Client: This site mixes acidic and amide side chains on helices with a loop rich in basic residues and valines. How does a nanobody satisfy the polar groups while covering the greasy ones?

The target is an HTH HARE-type domain-containing protein: MTDIDNYLEIKRELLQAQLKIVYRHQRKTVPHGQKVKRTSNLTIVEDILQNSGQPLHISKIIQIAQKDYGVNLDRDSIVSALIKKINAGKTFIRVAPNTFALKINTEAVDEGGAL

The starting nanobody is: QVQLQESGGGLVQAGGSLTLSCAVSGLTFSPIAMGWFRQAPGKEREFVAAITRSGLLIYYTDSVKGRFTISRDNAKNTVFLQMNSLKPEDTAVYYCAAANSFNPGRVPEPSSYDYWGQGTQVTVSS

Predicted starting complex, target first:
């Protein structure tokens, strides 16, 4: 029983790996009706800061964007876009030079501002 | 060894509701993204919804927007799909998927996801 369950689990893992290889080699056609809106670079930064829960230096934000999201953020462009939002009072705050956090009602400013 | 286990499927009348859940085990960290795909007989697996670890980025295929809601509980490594106003065309096997890295430009692509569940049947009768 345990040996049979272990065998089936190993077989399932092998089939999943084979399926992933097949998908990688198929000519890509977008599945019927399968389009989603593109996510902006600022929204990716917002997700990074939300997941961090603390302020991050722009160099770290760019590193995380590449590592976890496969997106190469241009430093000058993304800093300019961040500053524009901050000046409009929206979404982000700057807590130190080149260091950003989310603008949240009460929470992130207290934890990130002193550091 | 990573395992994804779906539950909550079944038979429901059109207009009804179901909640799917998917528990992830065998990962040291919460996946960067989790999502749901579905496959009707004779059709390719199609994207339904996805959510990032932070819960901030959420994506839906157009046909389910306003009817389905994806959420996740990171403490339990569980993702949920609340399905309301179900239609016969929602009938499919629903698969949970998880990704260790996640390109927002390739959300609906099955090749973006590293781990898959075995699927749970959802049948919507008229």
């Amino acid at each position: 029983m345990t040996d049979i369950d272990n065998y089936l689990e190993i077989k399932r893992e092998l089939l999943q790996a084979q399926l992933k290889i097949v998908y990688r080699h198929q000519r890509k056609t977008v599945p019927h009706g399968q389009k989603v809106k593109r996510t902006s670079n600022l929204t990716i930064v917002e997700d990074i800061l939300q997941n961090s829960g603390q302020p991050l230096h722009i160099s770290k934000i760019i590193q995380i964007a590449q590592k976890d999201y496969g997106v190469n953020l241009d430093r000058d462009s993304i800093v300019s876009a961040l500053i524009k939002k901050i000046n409009a009072g929206k979404t982000f705050i700057r807590v130190a030079p080149n260091t950003f956090a989310l603008k949240i009602n009460t929470e992130a400013v207290d934890e990130g501002g002193a550091l | 060894q990573v395992q994804l286990q779906e539950s909550g499927g079944g038979l429901v009348q059109a207009g009804g509701s179901l909640t799917l859940s998917c528990a992830v085990s065998g990962l040291t960290f919460s996946p960067i993204a989790m999502g749901w795909f579905r496959q009707a007989p004779g059709k390719e697996r199609e994207f339904v919804a996805a959510i990032t670890r932070s819960g901030l980025l959420i994506y839906y295929t157009d046909s389910v927007k306003g009817r389905f809601t994806i959420s996740r509980d990171n403490a339990k490594n569980t993702v949920f799909l609340q399905m309301n106003s179900l239609k016969p065309e929602d009938t499919a096997v629903y698969y949970c998927a998880a990704a260790n890295s996640f390109n927002p430009g390739r959300v609906p692509e099955p090749s973006s996801y590293d781990y898959w569940g075995q699927g749970t049947q959802v049948t919507v009768s008229s």

Consultant: Every structure here is computed rather than measured, as is each verdict on whether binding rises, falls or holds. Numbering is sequential along each chain, not an antibody scheme.

The binder's CDR2 meets the target helix bearing E46, D47, Q50 and N51. CDR3 reaches target D68 and Y69, and joins framework residues against the target loop around Q34 and V36. Each mutant is compared with the parent, the best design so far. Replacements are always in the binder.

Client: Take L56T with N103L. L56 rests against target E46 and D47, while N103 grazes target Y69 and G70.

Consultant: By the model, this mutant is far less likely to bind. It has no reliable pose, so its contacts are unknown. Threonine is shorter than leucine and may cover the helix poorly, but either replacement could be responsible.

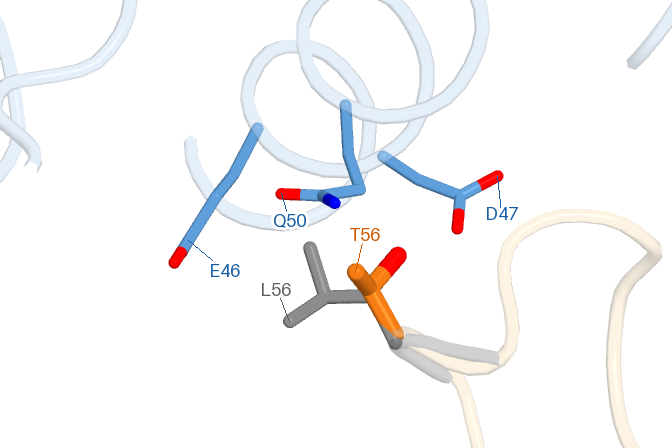
L56T is laid onto the parent's pose near target E46, D47 and Q50, with the old side chain gray, the new one orange and target residues blue. The close-ups each come from a single predicted structure, whose polar contacts are dashed; some don't hold up in repeat predictions, and the text doesn't count them.

Client: What about P110D and S111R? P110 lies against target Y23, which S111 only brushes.

Consultant: The model makes binding less likely and cannot place the mutant with confidence. Proline offers an aromatic ring a nonpolar surface, and charged replacements may suit that spot less well.

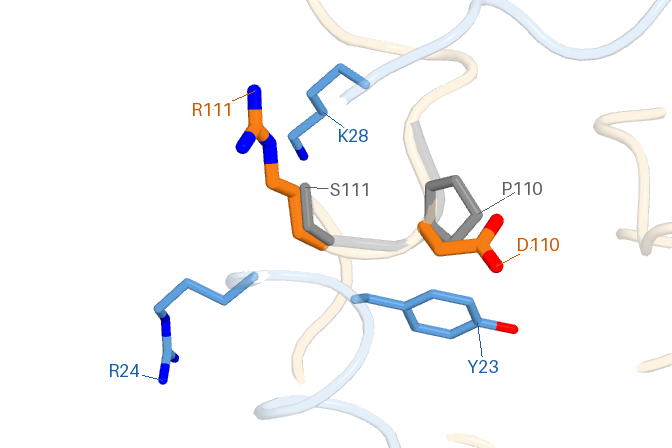
S111R and P110D are overlaid on the parent's pose beside target Y23, R24 and K28.

Client: And N100K with D114N? N100 has no steady partner, and D114 forms a salt bridge with target K20.

Consultant: This pair is predicted to be less likely to bind, and its pose is uncertain. Asparagine keeps aspartate's shape without its charge, so losing the salt bridge is a plausible cost.

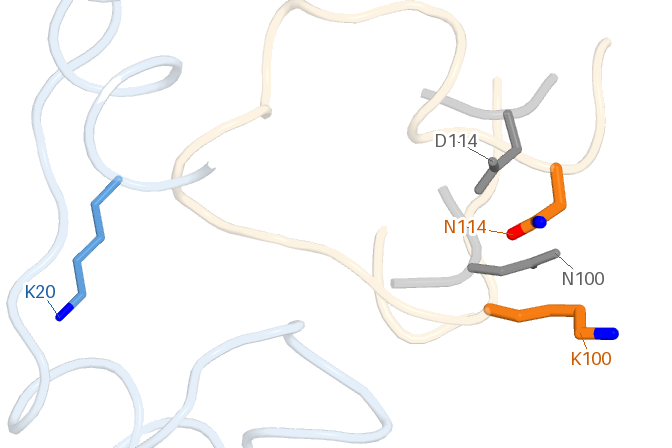
D114N and N100K are shown with target K20.

Client: Consider N103P and P108T. N103 skims target Y69 and G70, and P108 sits on target Q34 and V36.

Consultant: Binding is less likely, by the model, and no dependable pose emerges. Removing one proline and adding another could reshape CDR3, and threonine is a more polar neighbour for valine.

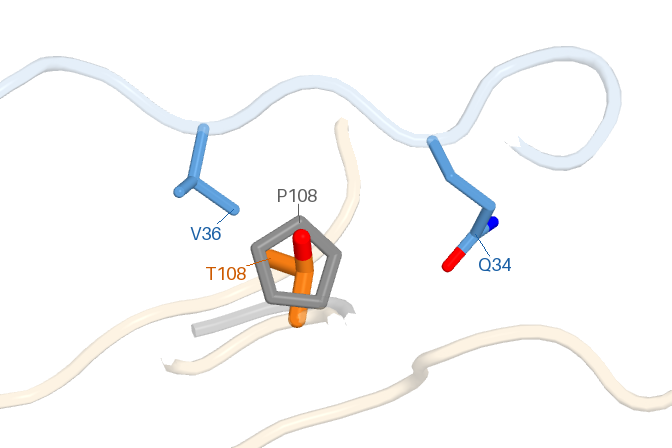
P108T is laid onto the parent's pose beside target Q34 and V36.

Client: How do L56F and Y59S fare? L56 covers target E46 and D47, while Y59 touches target V36 and hydrogen-bonds to T39.

Consultant: The model finds the mutant less likely to bind, without settling on a pose. Serine keeps a hydroxyl but probably cannot replace tyrosine's reach or ring. Phenylalanine may add its own cost.

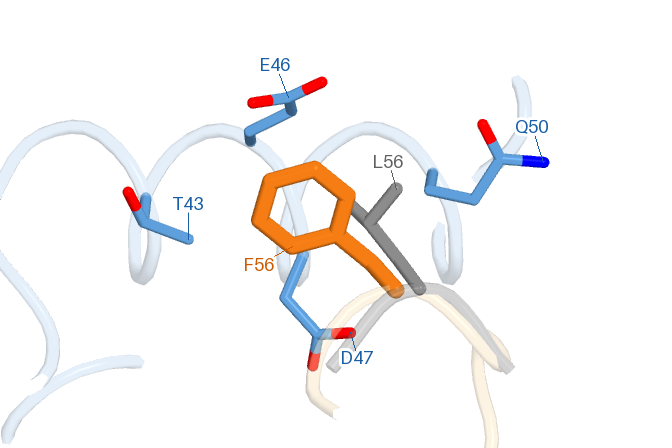
L56F is overlaid on the parent's pose near target T43, E46, D47 and Q50.

Client: Suppose that tyrosine changes through Y59N, alongside L57F. L57 lies across target T39, T43 and D47.

Consultant: That mutant is far less likely to bind in the prediction, with no trustworthy pose. Both mutants lacking a ring at binder position 59 suffer, which suggests that target V36 favors a broad partner, though neither isolates the position.

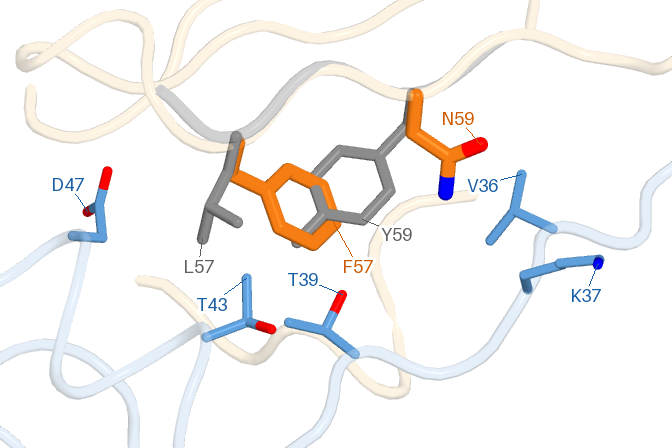
L57F and Y59N are laid onto the parent's pose near target V36, T39, T43 and D47.

Client: What of T52S and L56N? T52 touches and hydrogen-bonds to target D47, and L56 leans on target E46 and D47.

Consultant: The model rates it less likely to bind and leaves its placement unresolved. Both replacements remove nonpolar surface, perhaps exposing the hydrogen bonds around target D47 to competing water. The starting design remains the parent.

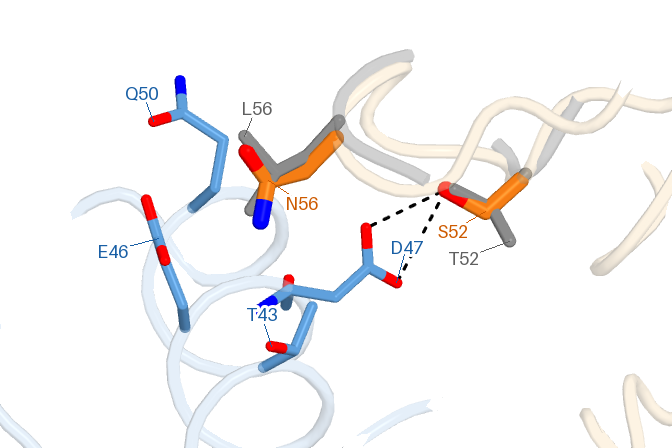
L56N and T52S appear with target T43, E46, D47 and Q50.

Client: Now take I32L, Y59W and G105R. I32 touches target D68, Y59 meets target V36 and T39, and G105 has no steady contact.

Consultant: This mutant is more likely to bind, by the model, and becomes the parent. L32 reaches target Y69 as well as D68. W59 keeps target V36 but gives up the hydrogen bond to T39. R105 hydrogen-bonds to target N41 and the backbone of T39, and binder P104 gains a backbone hydrogen bond to T39. Binder L56 and L57 lose their packing against target D47 and T39, respectively. The new polar anchoring may outweigh those losses, but the credit belongs to the set.

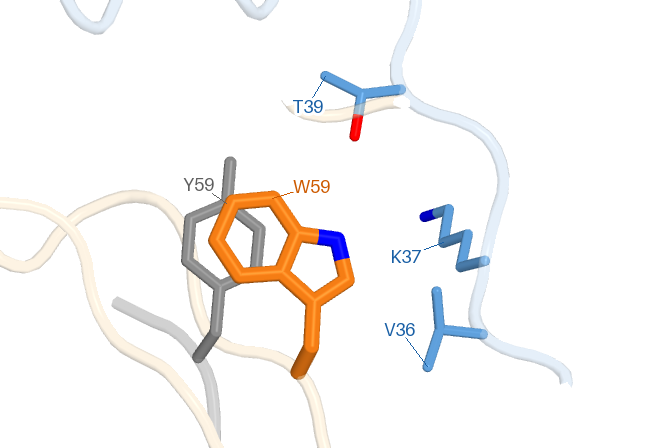
Y59W is shown beside target V36, K37 and T39.

Client: What happens with L56K, N103P and Y113F? L56 now rests on target E46 and Q50, N103 grazes target Y69 through V71, and Y113 brushes target K20.

Consultant: Binding becomes less likely, according to the model. K56 keeps its neighbours and adds a salt bridge to target E46, P103 only grazes target Y69, and F113 has no steady partner. Despite some packing gained elsewhere, binder F47 loses target Q34 and V36, and binder V2 loses target R12. A new charge pair apparently cannot offset the other changes.

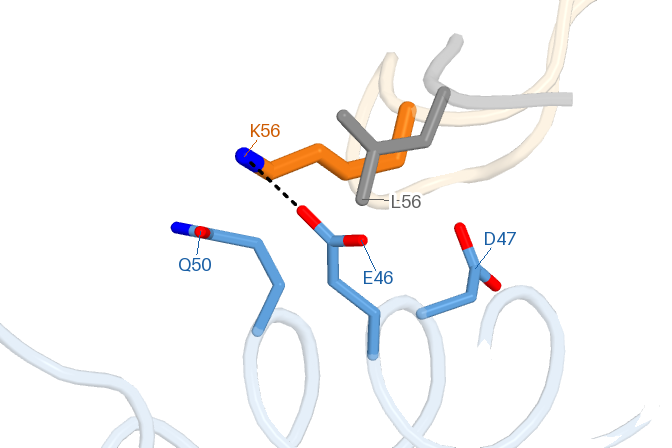
L56K is shown with target E46, D47 and Q50.

Client: And L32A, W59Y and R105G? L32 covers target D68 and Y69, W59 covers target V36, and R105 bonds to target T39 and N41.

Consultant: The computed result is a mutant far less likely to bind, with no reliable pose. It amounts to the starting design with alanine at position 32. Since the drop exceeds the earlier gain, that position probably needs more bulk than a methyl group.

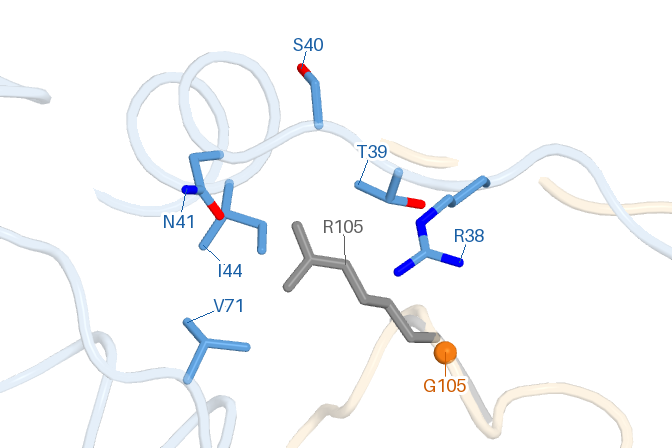
R105G is overlaid on the parent's pose near target R38, T39, S40 and N41.

Client: How about L32R with F102L? L32 touches target D68 and Y69, and F102 bonds to D68 backbone to backbone.

Consultant: The model judges it far less likely to bind and offers no firm pose. Arginine near aspartate sounds attractive, but it may not fit where leucine does. F102L keeps the backbone groups, yet losing the ring could alter how the loop presents them.

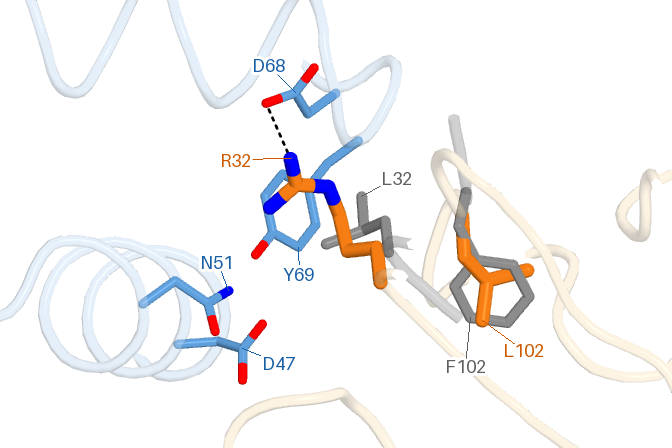
L32R and F102L appear with target D47, N51, D68 and Y69.

Client: Consider S101E, N103V and R105Y. S101 brushes target K67 and D68, N103 skims target Y69 through V71, and R105 bonds to target T39 and N41.

Consultant: Together they make binding far less likely, by the model, and the pose is uncertain. Glutamate may repel target D68, and tyrosine probably cannot reproduce arginine's hydrogen bonds.

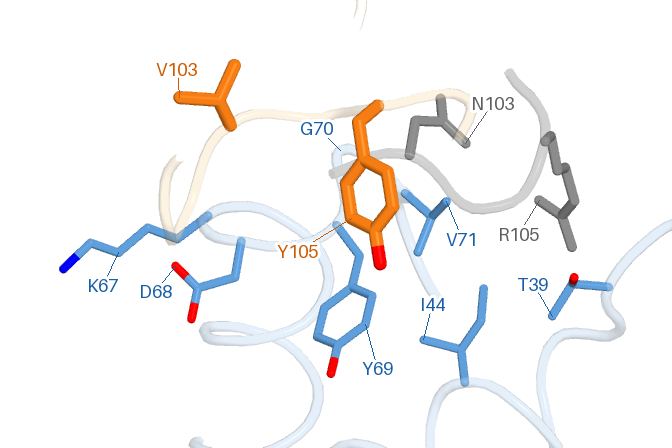
R105Y and N103V are laid onto the parent's pose near target T39, I44, D68 and Y69.

Client: What about S54V with Y113F? S54 hydrogen-bonds to target D47, touches Q50 and has a backbone hydrogen bond to N51. Y113 lightly meets target K20.

Consultant: This one is far less likely to bind, the model says. V54 lies against target D47, Q50 and N51 without hydrogen bonding, and F113 has no steady contact. The pose shifts, adding some packing but losing contacts with target E9, R12 and Y23. The missing hydroxyl at 54 is a likely cause, although Y113F has now appeared in two losing mutants.

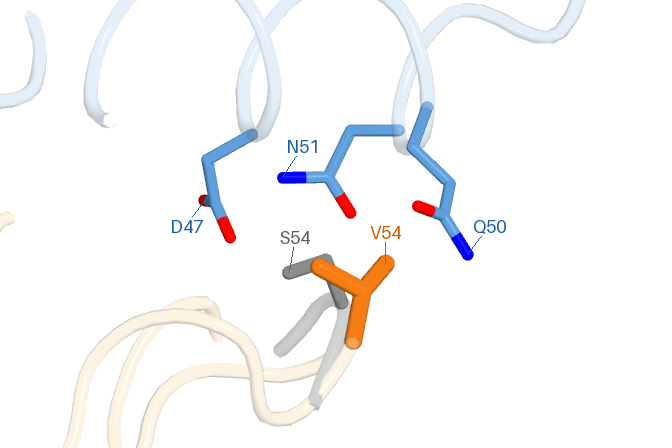
S54V is shown beside target D47, Q50 and N51.

Client: And S54T, at that same serine, with F29S? F29 has no lasting contact with the target.

Consultant: By the model, this mutant is far more likely to bind, and both replacements pass into the parent. T54 keeps the hydrogen bond to target D47 and nestles against Q50 and N51. Binder R53 regains a hydrogen bond to target N51, and binder S101 settles against target D68. Threonine combines valine's branching with serine's hydroxyl, which may explain the fit. S29 has no steady partner, so contacts do not explain any share it has.

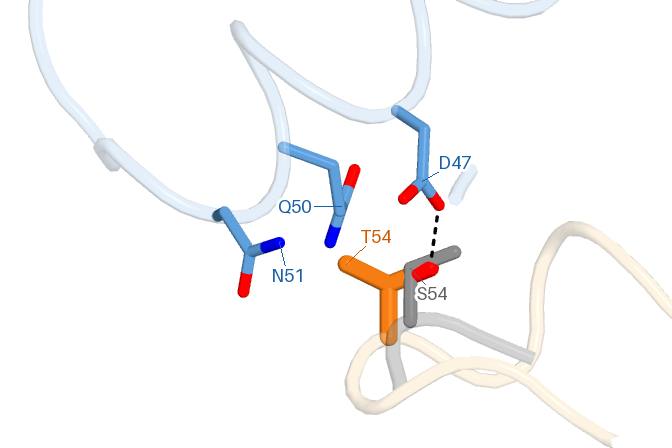
S54T is shown beside target D47, Q50 and N51.

Client: Take T54S, S111R and D114N. T54 holds target D47, Q50 and N51, S111 now rests on target Y23, and D114 pairs with target K20.

Consultant: The prediction is that it is less likely to bind. S54 still bonds to target D47, but binder R53 loses its bond to target N51, and neither R111 nor N114 finds a steady partner. That fits a preference for threonine, though the lost salt bridge could also matter.

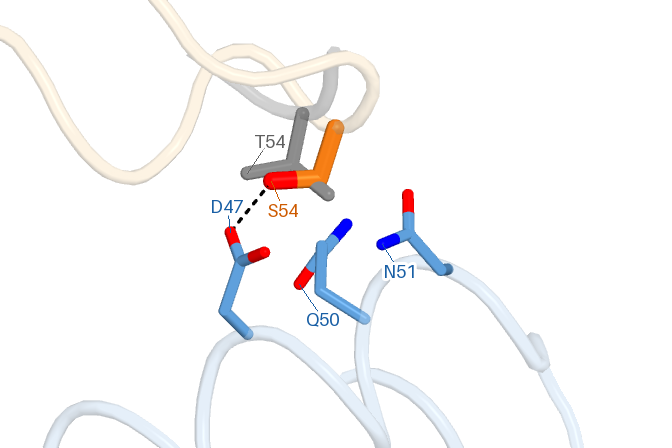
T54S appears with target D47, Q50 and N51.

Client: What of L56F with S101G? In this parent, L56 touches target E46 and S101 touches target D68.

Consultant: The model puts this mutant down as far less likely to bind. F56 spreads over target T43, E46, D47 and Q50, while G101 scarcely reaches target D68. Glycine may loosen CDR3, or the ring may suit the acidic surface poorly. The contacts alone do not explain so large a drop.

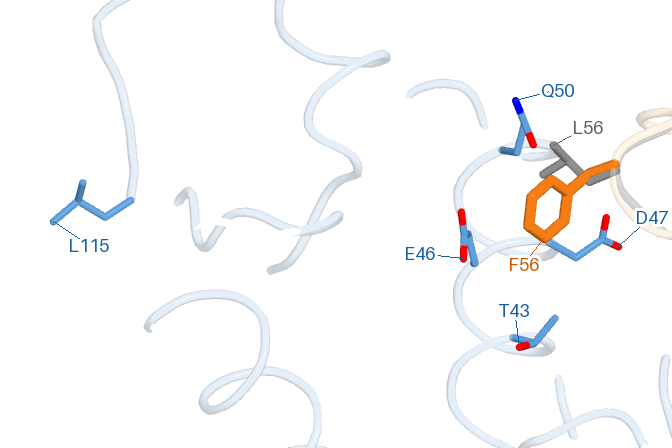
L56F is shown with target T43, E46, D47 and Q50.

Client: And S101K with P108L? S101 lies against target D68, and P108 against target Q34 and V36.

Consultant: Binding is more likely, by the model, so both are kept. L108 extends across target V30, Q34, K35 and V36. K101 touches target D68 without a modelled salt bridge. Binder E46 gains a hydrogen bond to target Q34, while binder F47 loses target V36. Wider coverage of the loop and a positive charge near an acid could both help.

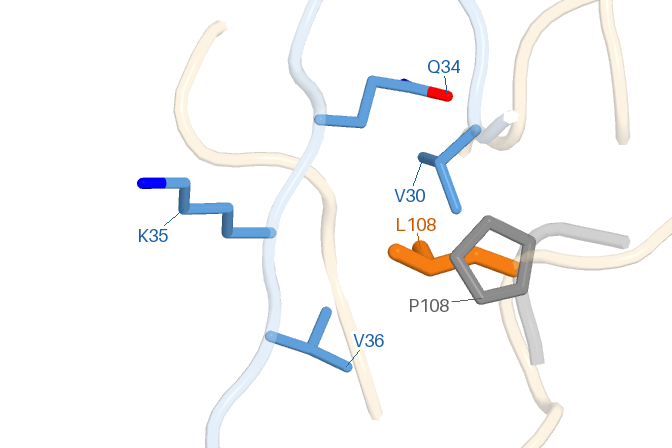
P108L is shown beside target V30, Q34, K35 and V36.

Client: Which design comes out best overall?

Consultant: The one carrying F29S, I32L, S54T, Y59W, S101K, G105R and P108L. The model finds it far more likely to bind than the start and is confident of its interface.

Its sequence is: QVQLQESGGGLVQAGGSLTLSCAVSGLTSSPLAMGWFRQAPGKEREFVAAITRTGLLIWYTDSVKGRFTISRDNAKNTVFLQMNSLKPEDTAVYYCAAANKFNPRRVLEPSSYDYWGQGTQVTVSS

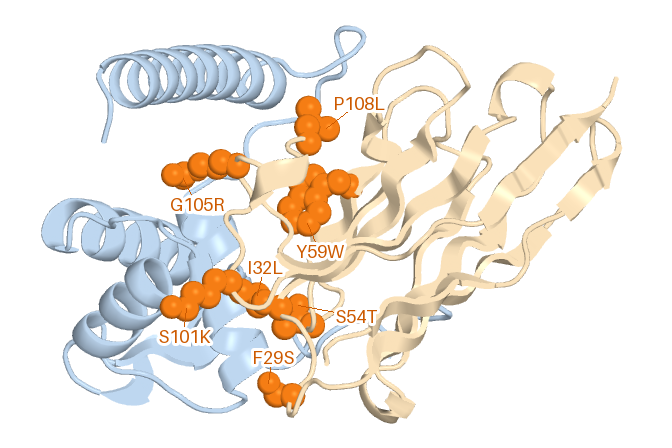
The final complex shows the target in pale blue and the binder in pale orange, with side chains that differ from the start as orange spheres.

Client: So what does this target want from a binder?

Consultant: At the helix, the predictions favor hydroxyls from binder T52 and T54 for target D47, flanked by binder L56 and L57, with binder R53 bonding to target N51. Around target V36, they favor large hydrophobic side chains, binder W59 and L108, while framework E46, F47 and T61 hydrogen-bond to target Q34.

Around target D68 and Y69, they favor binder L32, K101, P104 and the F102 backbone. A long hydrogen-bond donor, binder R105, serves target T39 and N41 despite the like charge of target R38 nearby.

They disfavor mutants with small polar residues at binder position 59, no hydroxyl at 54, alanine or arginine at 32, glutamate or glycine at 101, or any tested replacement of L56 or N103. Because the replacements come in groups, each single-position preference remains an inference.